How can a binder grip a surface where opposite charges sit side by side? The target, a polyketide cyclase from Micromonosporaceae, presents strands and neighboring loops in which glutamates and arginines mingle with valines and threonines. A charged side chain reaching for a partner may also meet a like charge. The binder is a nanobody, numbered sequentially along its chain rather than by an antibody scheme. All structures and outcomes here are computed, not measured.

Target sequence: MTTVDVTVLIDRPIEEVYGFVTDLRNEPKWWLGVSRAERLAGDGGVGTRYTLEAKLLGLSVPTDIEVTEADPPHRLTIVAGGKMPYVCRYAFQPGAKGTELSVTAEIESKFPWRYLGPVLTLVMRHHLRRLNRILAN

Starting nanobody: QVQLVESGGGLVQAGGSLRLSCVVSGSVSSTFDVGWYRQAPGKQRELVAAITREGRTSYVDSVKGRFTISKDNAKKTVYLQMNSLKPEDTADYFCNLVYRNGRIERVWGQGTQVTVSS

A model of the two together, with the target as the first chain:
């Protein structure tokens, strides 16, 4: 089990940040490894299901995702299955000039590399900074 | 070797109440995330309510205010109190263990049938 916990400041209002981040159909816009995202059921609240297609080492990897907690505009939890299952918890709080977004991911991998946690943290931070550039413009 | 056993289903008249139980057994800590799901004949299984390991609860709109999810960590049991039951609540109800003590597991129980007569 690897835990990734990153906080970023986004210079936009909380409702806008929540709406963009928690609509997983937007993931291809800010996650470099996500090529397609589709909402299979629901409207973004609890019970909403998505399928995401990500590239891993040149292979397309579909991942099914379900929203198990939603408290707009403050909190969303998603659970992903597949080859590398994870639970991802998003928390949003207003800040002085925008939104403080905290992302906690709990990832199960069968690959016991000691650098996996630090690498995944850097990857998450990179994408959250990319998200900030997209939204703050 | 983690197992989930649902119980408490049955036949009830509209307006009535039932309490479902989901007992988690096997090599599992007292801290876990659980969801209750239901599947009506000919329909897809859908999430009804969820409780995080920290105790935060979430409900789909169709049951909010009528259903209450809770857990007893010491007994490794999750409950679904269903009040003001309607015929559209008729379904097979399943619990699903999502997260326990640093492990992610999508383990399903066998289900328990709830039938609400009008």
């Amino acid at each position: 089990m690897t835990t990734v916990d990153v906080t970023v400041l986004i210079d936009r209002p909380i409702e806008e940040v929540y709406g963009f981040v928690t609509d997983l159909r937007n993931e291809p816009k800010w996650w470099l490894g996500v090529s397609r995202a589709e909402r299979l059921a629901g409207d973004g609240g609890v019970g909403t299901r998505y399928t995401l297609e990500a590239k891993l080492l040149g292979l397309s990897v579909p991942t099914d995702i379900e929203v198990t907690e939603a408290d707009p505009p403050h909190r969303l939890t998603i659970v992903a299955g597949g080859k590398m299952p994870y639970v991802c918890r998003y928390a949003f709080q207003p800040g002085a000039k925008g939104t403080e977004l905290s992302v906690t991911a709990e990832i199960e991998s069968k690959f016991p590399w000691r650098y996996l946690g630090p690498v995944l943290t850097l990857v998450m931070r990179h994408h959250l900074r990319r998200l900030n550039r997209i939204l703050a413009n | 070797q983690v197992q989930l056993v649902e119980s408490g289903g049955g036949l009830v008249q509209a307006g009535g109440s039932l309490r479902l139980s989901c007992v988690v057994s096997g090599s599992v800590s007292s801290t876990f995330d659980v969801g209750w799901y239901r599947q009506a004949p000919g329909k897809q299984r859908e999430l009804v309510a969820a409780i995080t390991r920290e105790g935060r609860t979430s409900y789909v709109d169709s049951v909010k205010g009528r259903f209450t999810i809770s857990k007893d960590n010491a007994k490794k049991t999750v409950y679904l109190q269903m009040n003001s039951l309607k015929p559209e609540d008729t379904a097979d109800y399943f619990c699903n263990l999502v997260y326990r003590n640093g492990r992610i597991e999508r383990v399903w129980g066998q289900g328990t049938q709830v039938t609400v007569s009008s």

The starting design is the first running best, and each round mutates whichever design holds that place. Mutated residues always belong to the binder.

Round 1. What does Arg56→Asn + Ser58→Arg + Arg103→Phe do?

Prediction: It ranks far lower. In the starting design, Arg56 in CDR2 forms a salt bridge with target Glu69, Ser58 rests against target Val46, and Arg103 in CDR3 pairs with target Glu108. The variant gives up both pairing arginines and has no reliable pose, so blame cannot be divided.

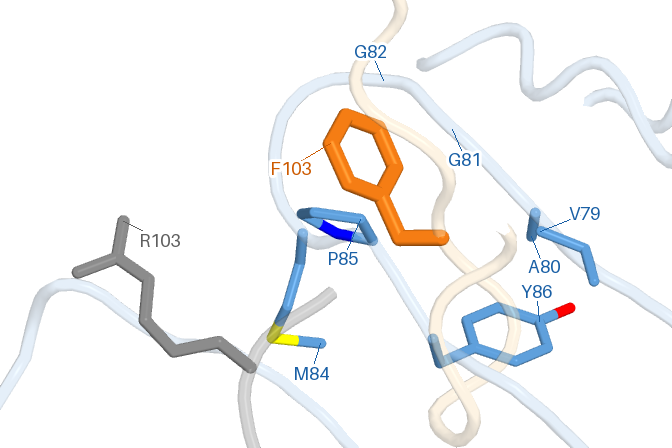
Arg103→Phe overlaid on the earlier pose near target Val79, Pro85 and Tyr86, with the old side chain gray, the new one orange and target residues blue. Here and below, any dashes link polar atoms that lie close in one sampled model; the text counts only contacts that most of the models share.

Round 2. How does Tyr59→Phe + Tyr99→Gly + Gly102→Pro fare?

Prediction: Predicted affinity decreases, and the pose becomes uncertain. Tyr59 in CDR2 only grazes target Val46, Tyr99 brushes target Met1 and Glu106, and Gly102 skims Met1. Such faint contacts explain little, though moving a glycine and adding a rigid proline could reshape CDR3.

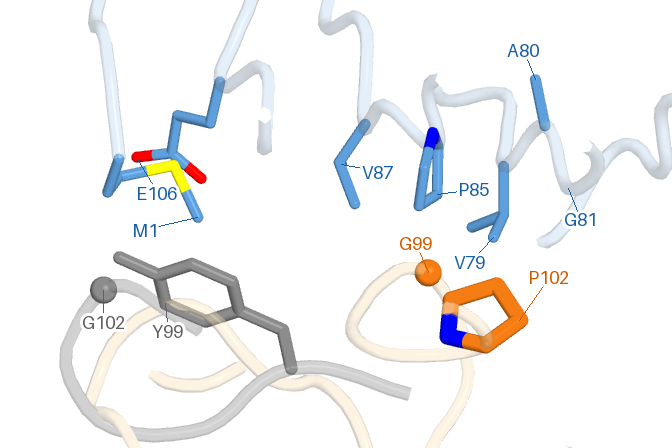
Tyr99→Gly + Gly102→Pro overlaid on the earlier pose near target Met1, Val87 and Glu106.

Round 3. What follows from Arg56→Gly + Tyr59→Asp + Tyr99→Arg?

Prediction: The variant underperforms badly in silico and cannot be placed with confidence. Glycine removes the bridge to target Glu69 and the packing against target Arg75, while two peripheral aromatic rings become charges. Any of these could contribute.

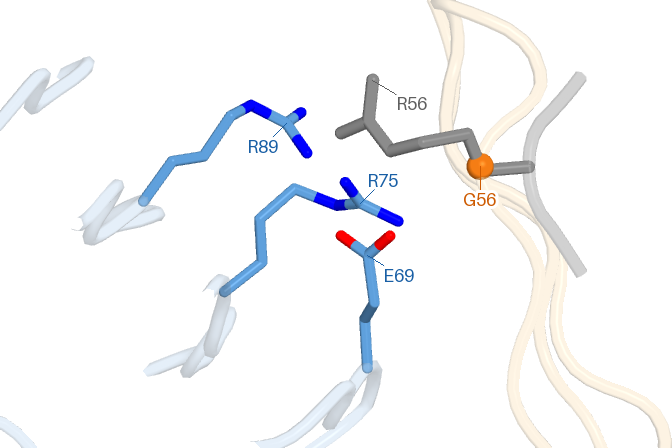
Arg56→Gly beside target Glu69, Arg75 and Arg89.

Round 4. What is the effect of Asp33→Lys?

Prediction: Predicted affinity decreases sharply. Asp33 in CDR1 forms a salt bridge with target Arg89. Lysine reverses the charge, probably turning attraction into repulsion, and no dependable pose remains.

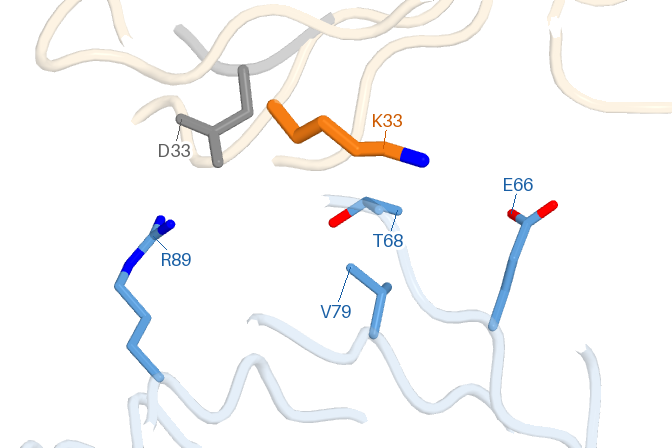
Asp33→Lys overlaid on the earlier pose near target Glu66, Thr68, Val79 and Arg89.

Round 5. Where does Arg53→Tyr + Ile104→Tyr + Arg106→Lys rank?

Prediction: It ranks much lower, with its placement unresolved. Arg53 in CDR2 pairs with target Glu106 but lies near target Arg89. In CDR3, Ile104 nestles against target Met1, Pro85, Tyr86 and Val87, and Arg106 bridges to target Glu66 while touching Val79. A larger ring may not fit Ile104's niche, but this combination cannot establish that.

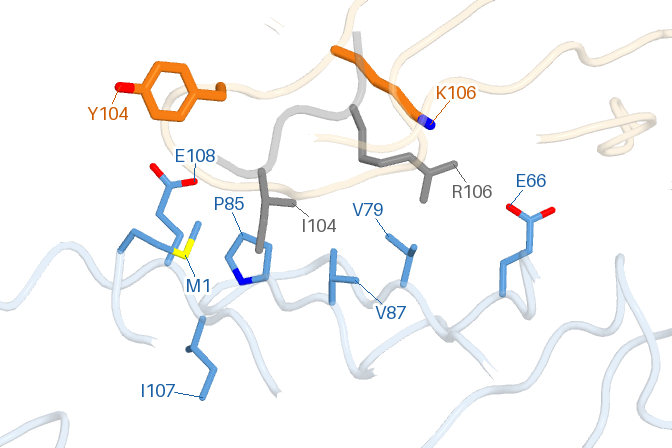
Ile104→Tyr + Arg106→Lys overlaid on the earlier pose near target Met1, Glu66, Pro85 and Val87.

Round 6. What happens with Ser58→Tyr + Tyr99→Lys + Arg106→His?

Prediction: There is a large decrease in predicted affinity and no trustworthy pose. Tyrosine adds bulk beside target Val46, lysine replaces a ring in CDR3, and histidine, short and mostly neutral, is unlikely to reproduce Arg106's bridge to target Glu66. Their effects cannot be separated.

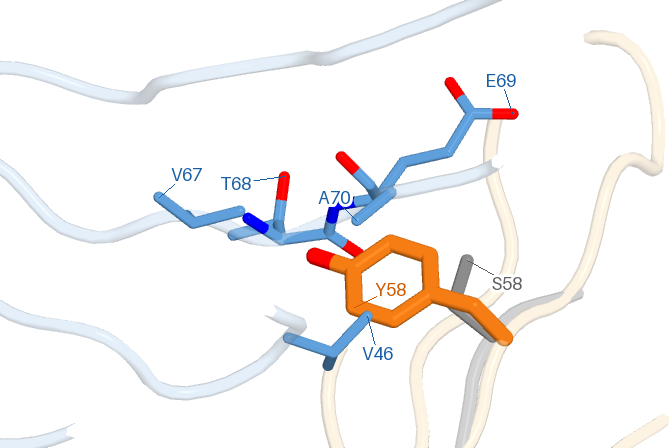
Ser58→Tyr overlaid on the earlier pose near target Val46, Thr68, Glu69 and Ala70.

Round 7. What does Ser58→Arg do alone?

Prediction: It ranks far lower, and the modelled complex is unreliable. Serine fits against target Val46, where a long, charged arginine may find too little room. This mutation could account for the drop in round 1, although that does not clear its companions.

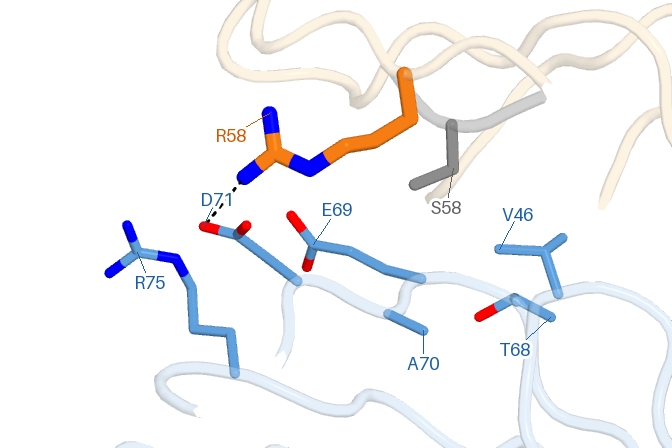
Ser58→Arg beside target Val46, Glu69, Ala70 and Arg75.

Round 8. And the opposite charge, Ser58→Glu?

Prediction: This too underperforms heavily in silico, leaving the pose in doubt. Both charges fare poorly beside target Val46, as did the combination containing tyrosine. All three replacements exceed serine in size, which suggests limited space.

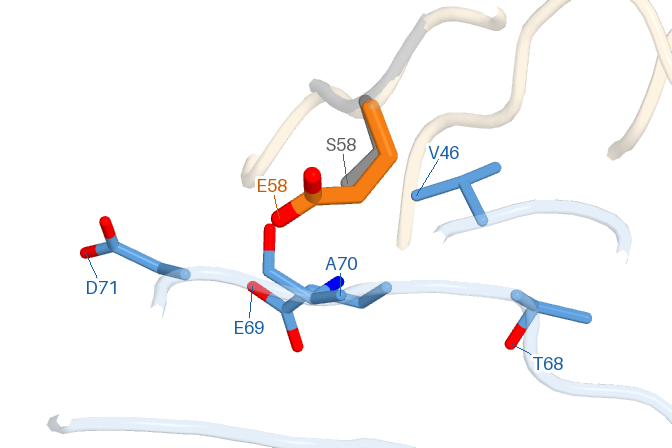
Ser58→Glu overlaid on the earlier pose near target Val46, Glu69 and Asp71.

Round 9. How does Tyr99→His compare?

Prediction: The variant ranks lower and lacks a convincing pose. Tyr99's light touch on target Met1 and Glu106 hardly explains this. Since variants with glycine, arginine or lysine here also dropped, the tyrosine may help support CDR3.

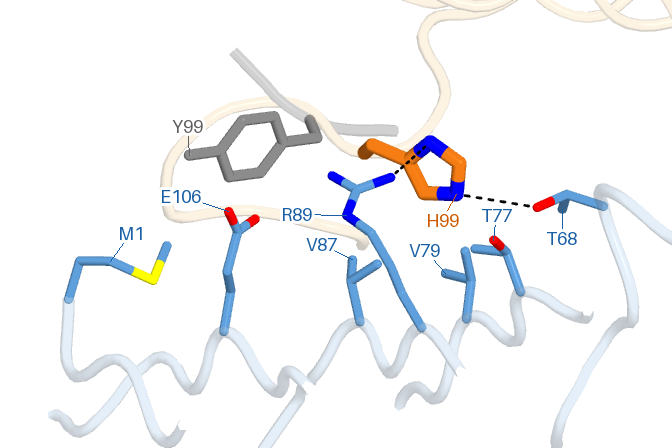
Tyr99→His near target Met1, Val87, Arg89 and Glu106.

Round 10. What comes of Tyr59→Trp?

Prediction: Predicted affinity is essentially unchanged, and the starting design remains the running best. Tryptophan, like tyrosine, makes only glancing contact with target Val46, so the larger ring seems to add no useful packing.

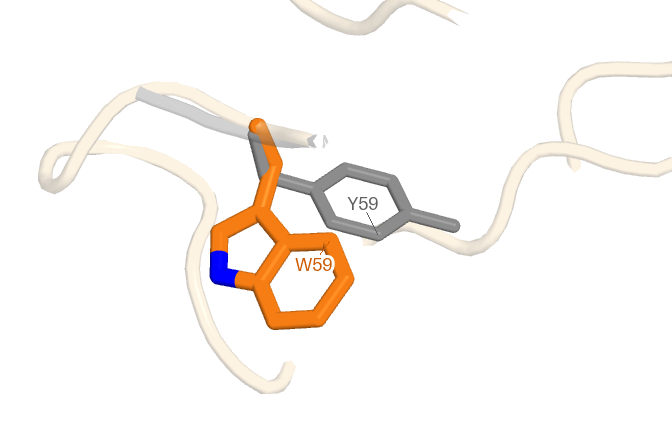
Tyr59→Trp, with no target residue close enough to be drawn.

Round 11. What about Glu54→His?

Prediction: It underperforms in silico, with no well-defined pose. Glu54 in CDR2 lies at the fringe of target Arg89. Opposite charges attract even without close contact, so histidine may forfeit a helpful pull.

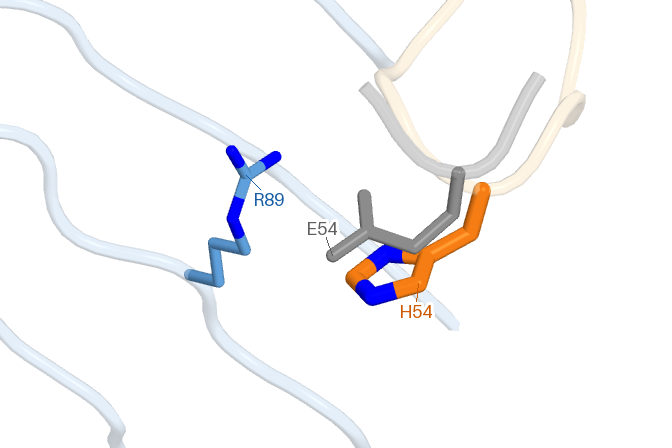
Glu54→His beside target Arg89.

Round 12. How does Arg56→Ser + Arg103→Lys + Arg106→Ala perform?

Prediction: Predicted affinity decreases steeply, and the binder's position is uncertain. The three arginines pair with target Glu69, Glu108 and Glu66, respectively. Serine and alanine cannot form salt bridges, and lysine keeps the charge with a different geometry. Losing several pairings is a plausible cause, though none is isolated.

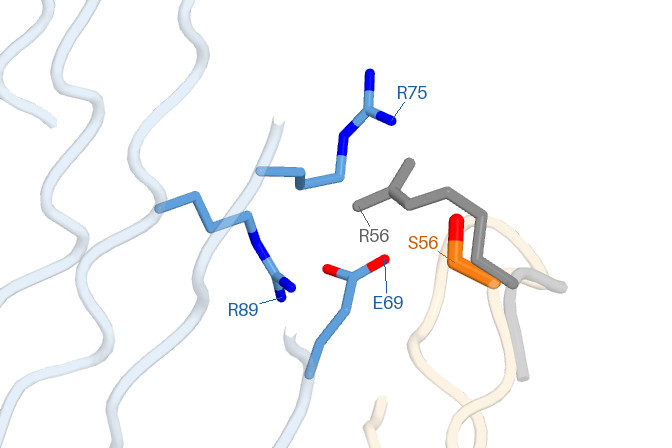
Arg56→Ser overlaid on the earlier pose near target Glu69, Arg75 and Arg89.

Round 13. What does Thr31→Asn do?

Prediction: It ranks higher and becomes the running best. Neither residue at this CDR1 position has a lasting contact with the target, and binder Ala50 loses its packing against target Thr68. The contacts do not explain the gain, which might reflect loop shape.

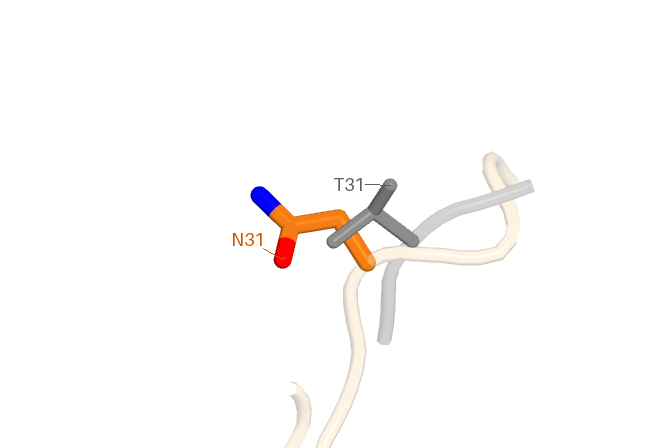
Thr31→Asn, with no target residue close enough to be drawn.

Round 14. What follows from Val28→Ile + Arg53→Tyr + Arg100→Ile?

Prediction: The variant outperforms the running best in silico, and all three mutations are carried forward. Position 28 in CDR1 stays out of steady contact. Tyr53 gives up the bridge to target Glu106 but packs against target Arg89, replacing a clash of positive charges with a neutral ring.

In CDR3, Ile100 lies against target Met1 and Glu106, where Arg100 had no stable contact. Binder Ile104 also regains the backbone hydrogen bond to target Glu108 seen at the start. Better packing and less repulsion may both help, but no single mutation earns the credit. Arg53→Tyr also appeared in round 5, so that drop probably depended on its companions.

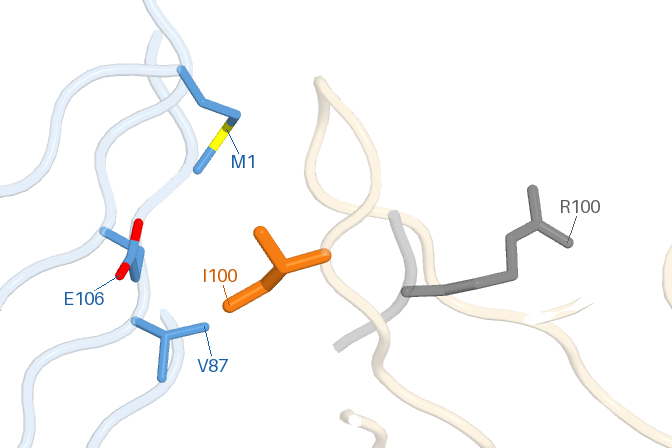
Arg100→Ile near target Met1, Val87 and Glu106, with the old binder overlaid on the new pose.

Round 15. What is the effect of Arg106→Lys alone?

Prediction: It ranks far lower and is not kept, even though lysine preserves the salt bridge to target Glu66. Elsewhere, binder Tyr99 gains packing on target Val87 and Glu106. However, binder Thr52 loses contact with target Glu69, Ser58 loses a hydrogen bond to the backbone of target Ala70, and Ile100 leaves target Met1. Arginine's reach and broad, flat tip may set the binder's orientation, which would also fit the drops in the combinations containing lysine, histidine or alanine here.

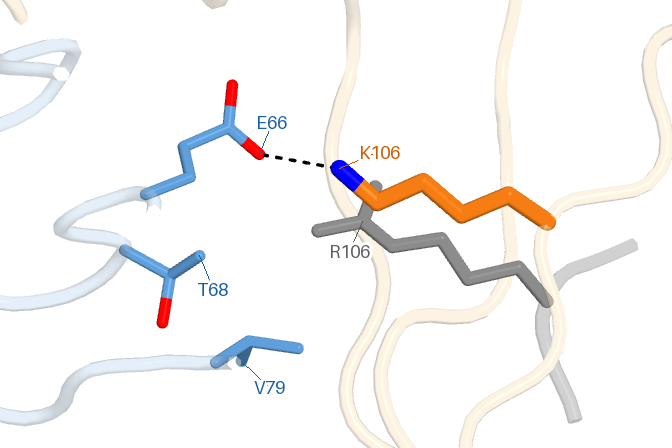
Arg106→Lys beside target Glu66, Thr68 and Val79.

Round 16. How does Val34→Ala fare?

Prediction: Predicted affinity increases, making this the running best. Neither side chain at this CDR1 position engages the target consistently, so contacts offer no explanation. A smaller residue might let the neighboring Asp33 settle differently.

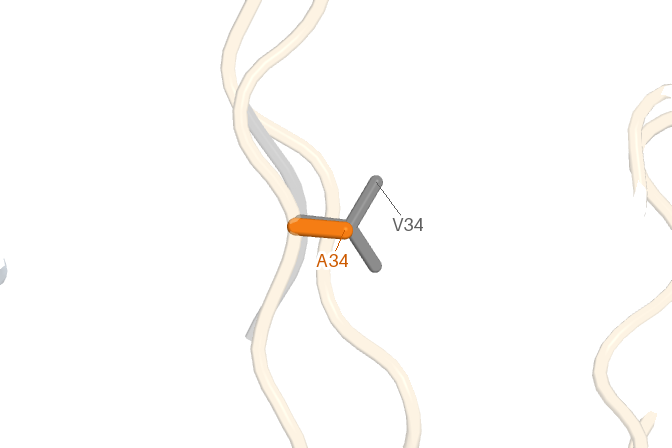
Val34→Ala, with no target residue close enough to be drawn.

The overall best design carries Val28→Ile + Thr31→Asn + Val34→Ala + Arg53→Tyr + Arg100→Ile. It ranks far higher than the start, and its interface is predicted with confidence.

Final nanobody: QVQLVESGGGLVQAGGSLRLSCVVSGSISSNFDAGWYRQAPGKQRELVAAITYEGRTSYVDSVKGRFTISKDNAKKTVYLQMNSLKPEDTADYFCNLVYINGRIERVWGQGTQVTVSS

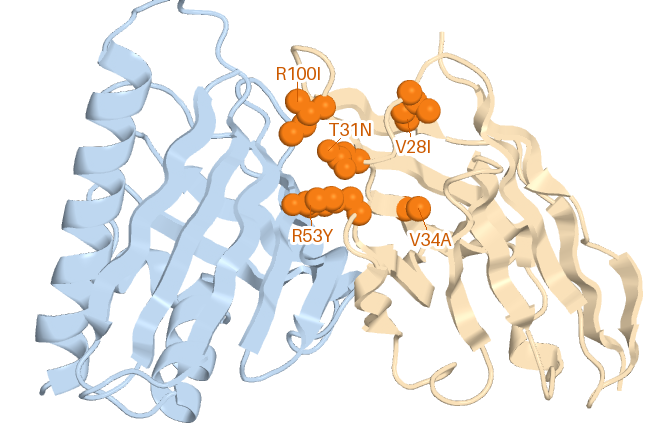
The whole final complex, with the target pale blue, the binder pale orange and side chains that differ from the start as orange spheres.

What does this target want from a binder? The predictions favor an acidic residue at binder position 33 facing target Arg89, arginine specifically at 106 facing target Glu66, and a small serine at 58 beside target Val46 and Ala70. They also favor keeping Glu54 and Tyr99, despite their faint contacts. Arg56 against target Glu69, Arg103 against target Glu108 and Ile104 in its nonpolar niche look worth preserving, though each was changed only in combination. In the framework, which was never mutated, Tyr37 and Gln44 hydrogen-bond to target Glu66 and Arg49, while Leu47 and Val60 cover target Val46.

Around this core, the predictions favor neutral packing from Tyr53 and Ile100, introduced together with Ile28, and the apparently indirect benefits of Asn31 and Ala34. They disfavor a positive charge at 33, bulk at 58, and treating lysine as interchangeable with arginine at 106.